The target was a DUF3788 domain-containing protein from Sphaerochaeta.

Target sequence: MWHLMFSEDQAPSLNQMSEFVGSERKRWDHLNEYLQGTYHVTPSIEYSSCSAQPGWNVKYRKGGKSLCTLYPLKDSFIALVVVGPKNDEQVAFEMEAGLFSSSVSNTFAKAKPMSMGRWLMIEAVDDDVLEDIKHLISIRLAS

Starting minibinder sequence: MELFRLSEEEQRAVRREARRRGADADGEVYGVKPRDIRFALVIDRETGDIDYLLALDPPEDDDELREEDAAEDLFLLLERDGAAKELERLN

Predicted starting complex, target first:
């Protein structure tokens, strides 16, 4: 439905995305402000025609790396974060030690490790998950 | 997004790498070229899920970001209905 509101030639603002995100707006706004303020990066608003997550999304990049991609949903959003091969053992250890919420740990366990890492699609359902997303991004940058 | 044919040697190399990484390498091997960057996919015949994704041309210098963007495009394209069904539509 999101992709029907803004066609490929009509990029939304972050505020318009925030309005669509609805009840999760505070977490969306906080994460965007956190990334920009903490890592001094500018969001890139990009269009995807991919049927799984169609429409405009927000990419954050730093130091030649993707930090995350944020996909607005109605009353929610997804953060896509990659756990690189160099970080996989550390993250797996932290998951086993209970340092991540169960939903994020389950997402990690289901994701297959590929040549570029594990691709985690994380729905931001509460503040604990939001903190987990931030932590994964910090690990991404430390490598 | 374009499919391309991997040589038998390339397919064997992809399967070898997948096995080295602990992935199931028995599925179908496809070549795909998002953003003109060549990837190989190993796709489970029963589930249609991606068992392994490999960039075939390692990036020179600081081109890793373009490789990641291309891999994201591919991952998102293939998540909808299972990779095998999506690849069949591209064929």

All structures and binding outcomes here were computed rather than measured.

## Candidate 1: D73E

Incorporating D73E was predicted to leave affinity about the same. On binder helix 2, aspartate only grazed target C50, and the longer glutamate did no more. The starting design remained the parent sequence.

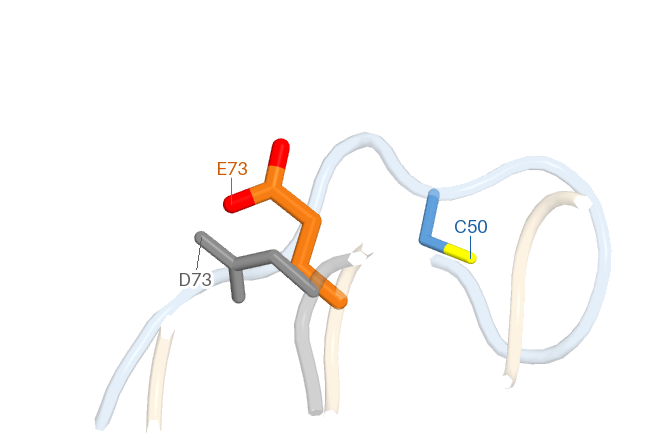
D73E beside target C50, with the old side chain gray, the new one orange and target residues blue. The close-ups each come from a single predicted structure, whose polar contacts are dashed; the text follows the consensus of the predictions, so the two can differ.

## Candidate 2: L65V

Against the target, L65V made for an essentially unchanged binder in the prediction. Leucine on helix 2 lay against target R61, G64 and K65. The shorter valine lost K65, which was evidently dispensable, and the mutation was not kept.

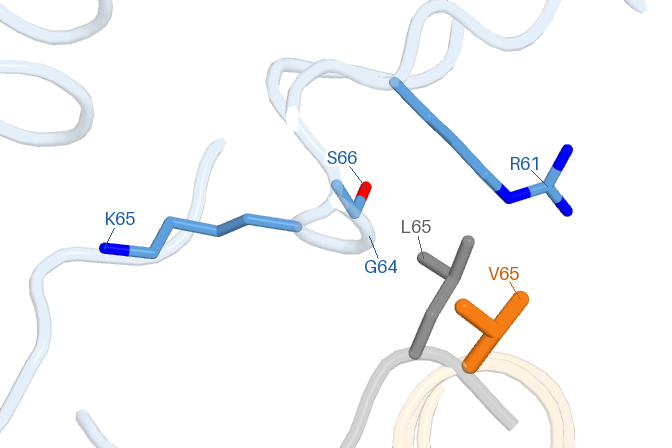
L65V with target R61, G64, K65 and S66.

## Candidate 3: L54R

Introduced into this binder, L54R was a neutral change for predicted binding. Leucine on strand 3 rested on target S115, whereas arginine hardly reached it, suggesting that this packing contributed little. The parent sequence stood.

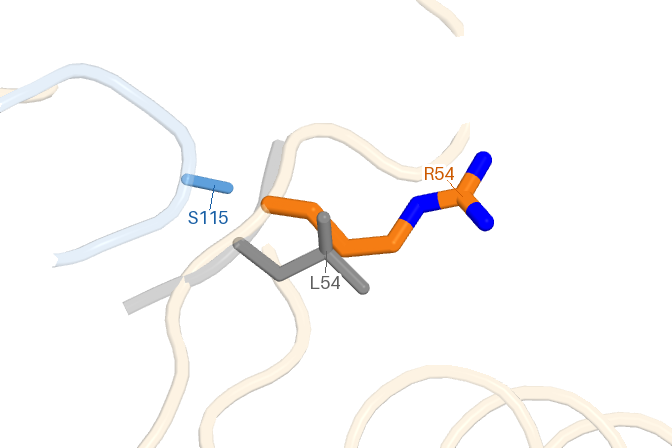
L54R next to target S115.

## Candidate 4: E72A

With E72A, the computed verdict was impairment. From helix 2, glutamate had formed a salt bridge with target K59, hydrogen-bonded to T69 and Y71, and packed against T69, L80 and W119. Alanine offers no polar group and little surface, which may explain why no reliable complex emerged. It was discarded.

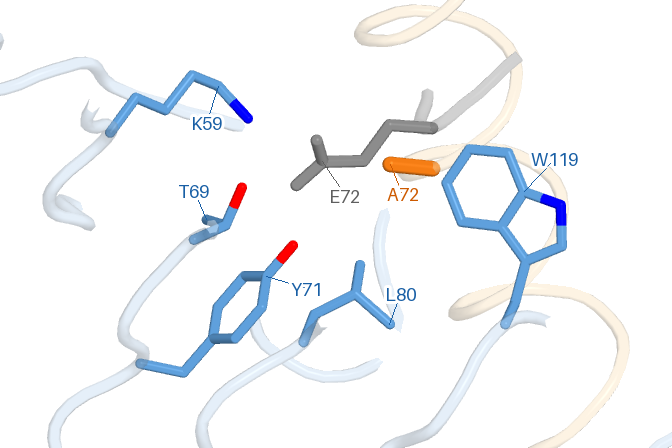
E72A among target K59, T69, Y71, L80 and W119.

## Candidate 5: R21A

Introducing R21A left predicted affinity roughly unchanged. Arginine on helix 1 had hydrogen-bonded to the backbone of target M114, while alanine merely brushed P113. A new backbone hydrogen bond from binder I50 to target K112 may have compensated. The parent sequence was retained.

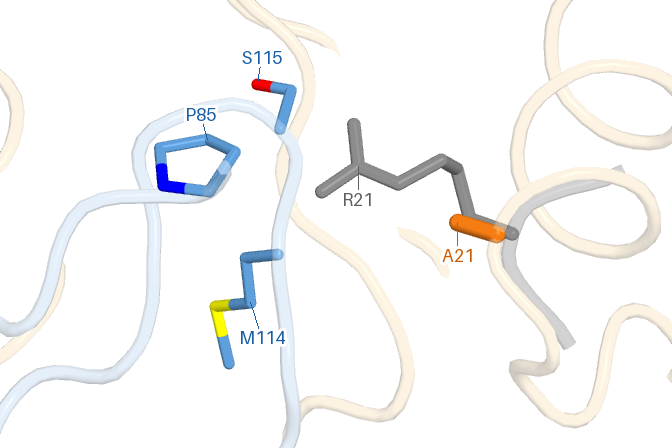
R21A near target P85, M114 and S115.

## Candidate 6: F75M

For F75M, the predicted binding outlook was negative. The phenylalanine on helix 2 had sat against a hydrophobic patch formed by target L80, W119 and M121. Methionine gave no trustworthy docking, perhaps because a flexible chain covers that patch less well than a flat ring, and it was dropped.

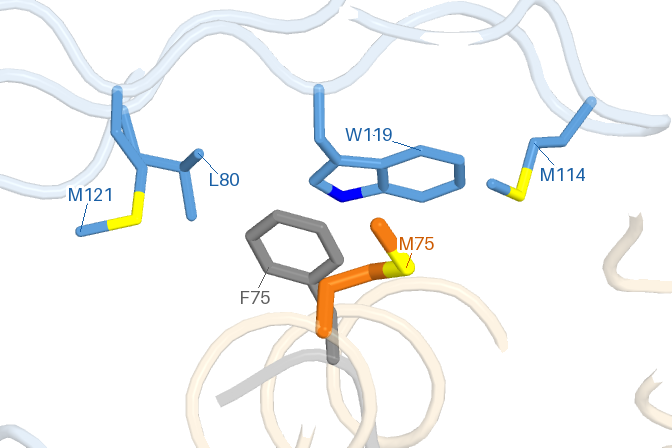
F75M with target L80, M114, W119 and M121.

## Candidate 7: L53M

Incorporating L53M was not expected to alter affinity appreciably. Like leucine, methionine on strand 3 packed against target M114 and hydrogen-bonded to S115 through its main chain. Such bonds depend little on the side chain. The parent sequence stayed.

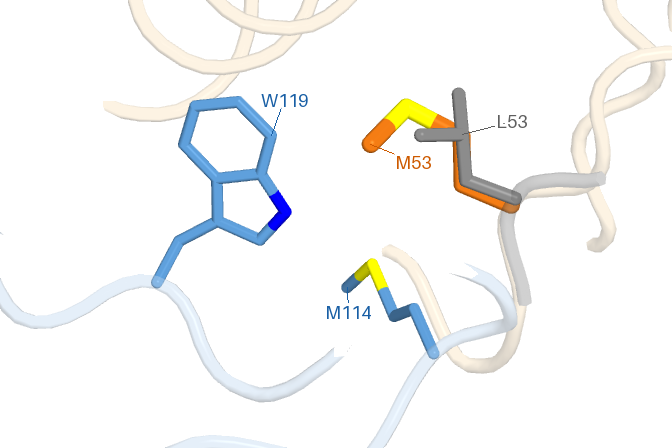
L53M beside target M114 and W119.

## Candidate 8: E72K

Against the target, E72K made for a comparable binder in the model. Lysine replaced the salt bridge to target K59 with a like-charge approach and lost the Y71 hydrogen bond, yet still bonded to T69 and packed on L80 and W119. Although not adopted, it suggested that those retained contacts mattered more than negative charge.

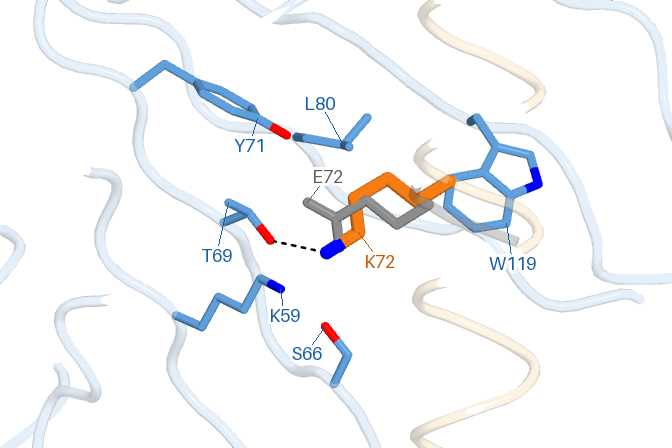
E72K among target K59, S66, T69, Y71, L80 and W119.

## Candidate 9: L65E

Introduced into this binder, L65E was computed to be neutral. Glutamate gave up leucine's packing on target G64 and K65 but stayed against R61 and formed a salt bridge with it. The exchange apparently came out even, and leucine was kept.

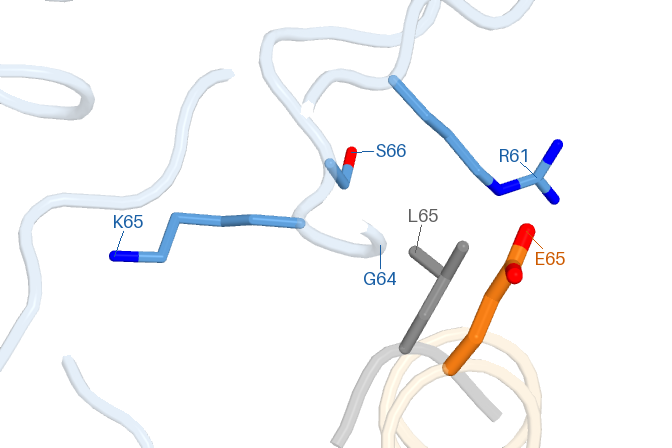
L65E with target R61, G64, K65 and S66.

## Candidate 10: D69N

When D69N was introduced, the predicted verdict was severe impairment. Aspartate on helix 2 had formed a salt bridge with target R61, and with asparagine the binder found no convincing placement. The two side chains are nearly the same shape, so the missing charge was the likely cause. The mutation was rejected.

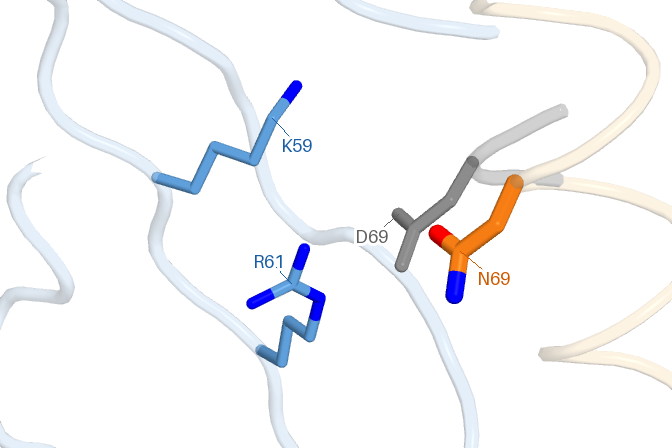
D69N near target K59 and R61.

## Candidate 11: F75W

Introducing F75W left modelled affinity about where it was. Tryptophan covered target L80, W119 and M121 just as phenylalanine had. Taken with the methionine result, this pointed to a preference for an aromatic ring, with no reward for a larger one. Phenylalanine stayed.

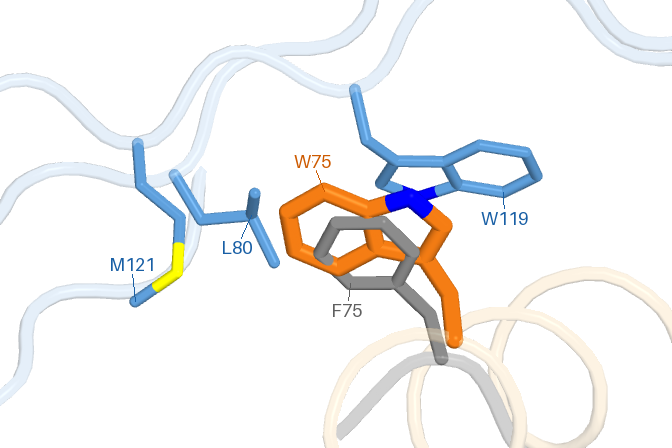
F75W against target L80, W119 and M121.

## Candidate 12: E64V

The computed outlook for E64V was neutral. Glutamate on helix 2 had only skimmed target G64, and valine made no persistent contact, so there seemed little to lose. The parent sequence was unchanged.

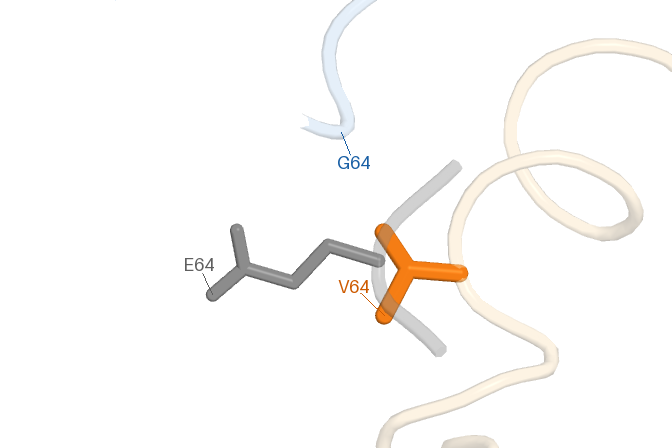
E64V near target G64.

## Candidate 13: Y52D

Incorporating Y52D was predicted to boost affinity. Tyrosine on strand 3 had packed against target M114 and S115, whereas aspartate hydrogen-bonded to both the backbone and side chain of S115. Binder L53 lost its bonds to S115 and its packing on M114, but binder R21 gained a bond to S115 and binder F39 reached target M116. A short hydrogen-bond acceptor seemed to suit this target loop better than a bulky ring. This became the parent sequence.

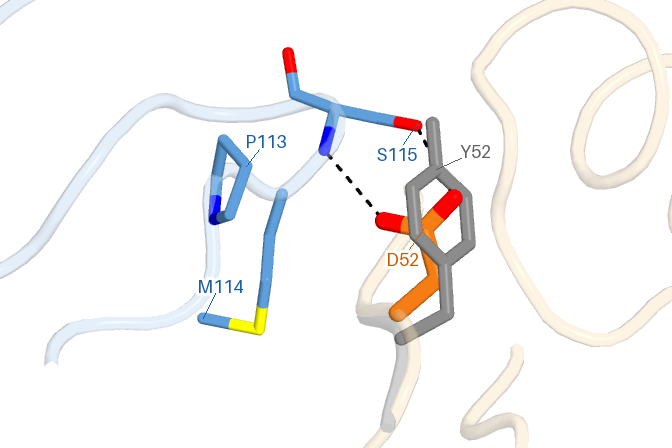
Y52D beside target P113, M114 and S115.

## Candidate 14: I50L

Against the target, I50L made for a better predicted binder. In the new parent sequence, this loop isoleucine made only glancing contact with target K112 and M114. Leucine packed on M114, as binder R21 and D52 now did too. Branching farther from the backbone probably helped it reach the methionine, and it was carried forward with Y52D.

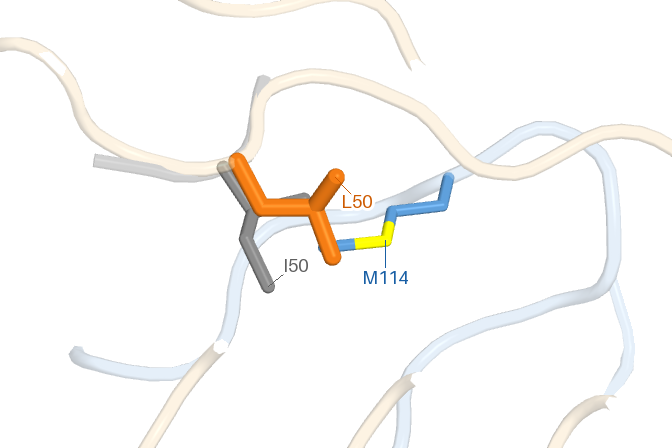
I50L against target M114.

## Candidate 15: E72T

Introduced into this binder, E72T was a large improvement for predicted binding. Threonine gave up glutamate's contacts with target K59, T69, Y71 and L80, but kept the packing on W119 and added a hydrogen bond to it. Binder L53 and A55 settled onto target M116, and binder L76 formed a main-chain hydrogen bond with target A52. Binder R21 lost its S115 bond, and D52 its M114 packing.

The compact threonine may have let the helix seat better while still engaging W119. Small size alone seemed insufficient, given alanine's result in the earlier parent sequence. E72T joined the two retained mutations.

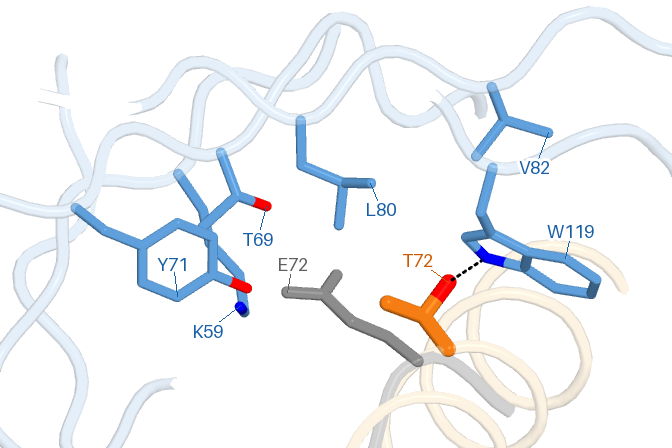
E72T among target K59, T69, Y71, L80, V82 and W119.

## Candidate 16: L87V

With L87V, the modelled verdict was impairment. Neither side chain on helix 3 made lasting contact with the target. Binder L53 lost target M116 and binder R80 lost target C50, although binder R21 regained its S115 bond. Any effect was presumably indirect, and the contacts did not establish a cause. Leucine was retained.

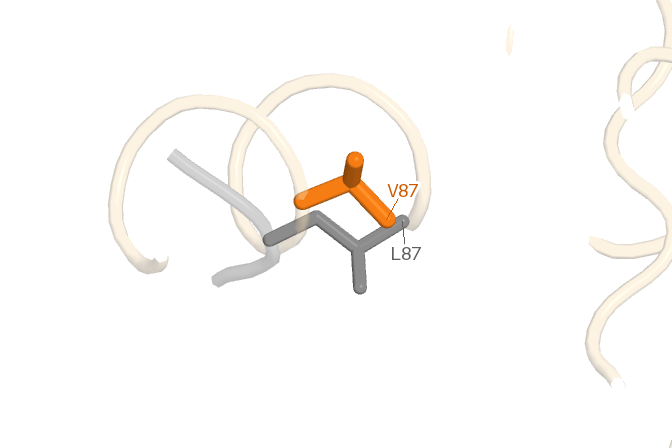
L87V, with no target residue close enough to be drawn.

## Candidate 17: A71G

Introducing A71G sharply decreased predicted affinity. The alanine methyl on helix 2 had nestled against target M116 and W119, which glycine scarcely touched. The binder shifted, A55 and E67 lost target M116, and binder L76 lost its bond to target A52. Removing the methyl probably left a gap, and glycine may also have loosened the helix. The mutation was discarded.

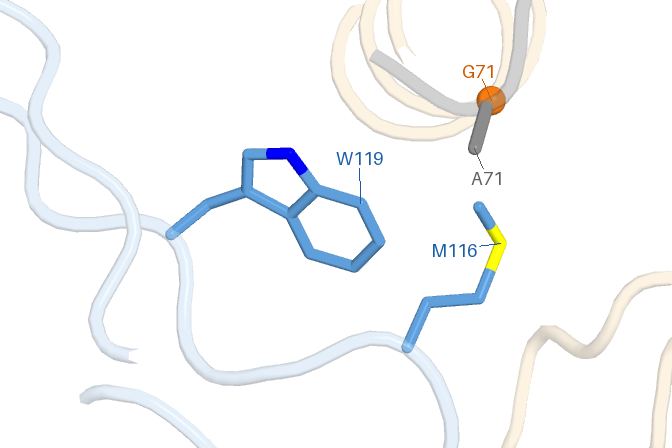
A71G beside target M116 and W119.

## Candidate 18: A23N

For A23N, the predicted outlook was strongly negative. This loop alanine had no consistent target contact, yet asparagine yielded no dependable complex. Crowding or a changed loop shape was possible, but the contacts offered no explanation. The parent sequence stood.

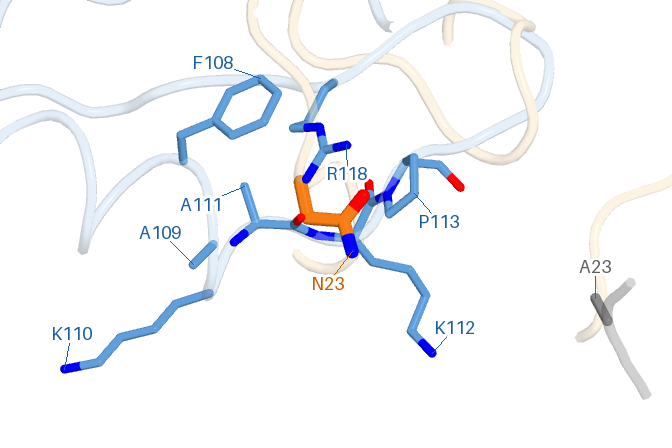
A23N laid onto the parent sequence's pose, near target F108, A109, K110, A111, K112, P113 and R118.

## The best design and what the target favored

The best design was candidate 15, carrying I50L, Y52D and E72T. It had a confidently modelled interface and was predicted to bind far better than the start.

Final sequence: MELFRLSEEEQRAVRREARRRGADADGEVYGVKPRDIRFALVIDRETGDLDDLLALDPPEDDDELREEDAATDLFLLLERDGAAKELERLN

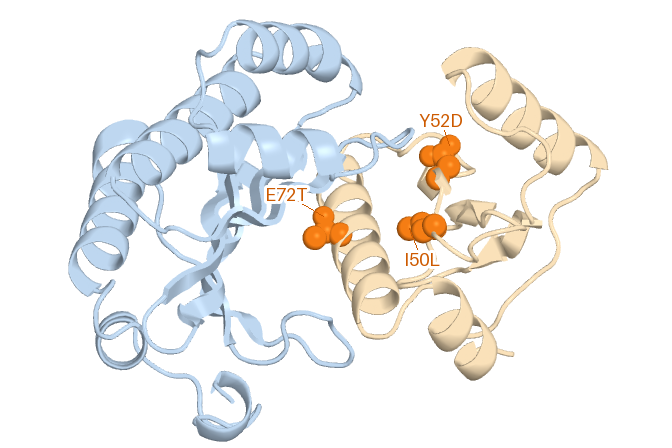
The whole final complex, with the target pale blue, the binder pale orange and the side chains that differ from the start as orange spheres.

The predictions favored a binder that engaged two neighboring surfaces. Binder helix 2 lay across target W119 and M116, where it did best with alanine at 71, threonine at 72 and an aromatic ring at 75. Beside these, it needed the negative charge of D69 opposite target R61. Along the target's K112 to M116 loop, the models preferred binder leucine at 50 against M114 and aspartate at 52 bonding to S115. Salt bridges from binder D51 to target K112 and binder E68 to target R140 appeared in both the starting and final designs but were never tested.

Binder positions 21, 53, 54, 64, 65 and 73 tolerated the substitutions tried in the starting design. The predictions argued against neutralizing D69 and against glycine at 71, alanine at 72 or methionine at 75. They also disfavored A23N and L87V, so even positions without steady target contact could not be assumed free to vary.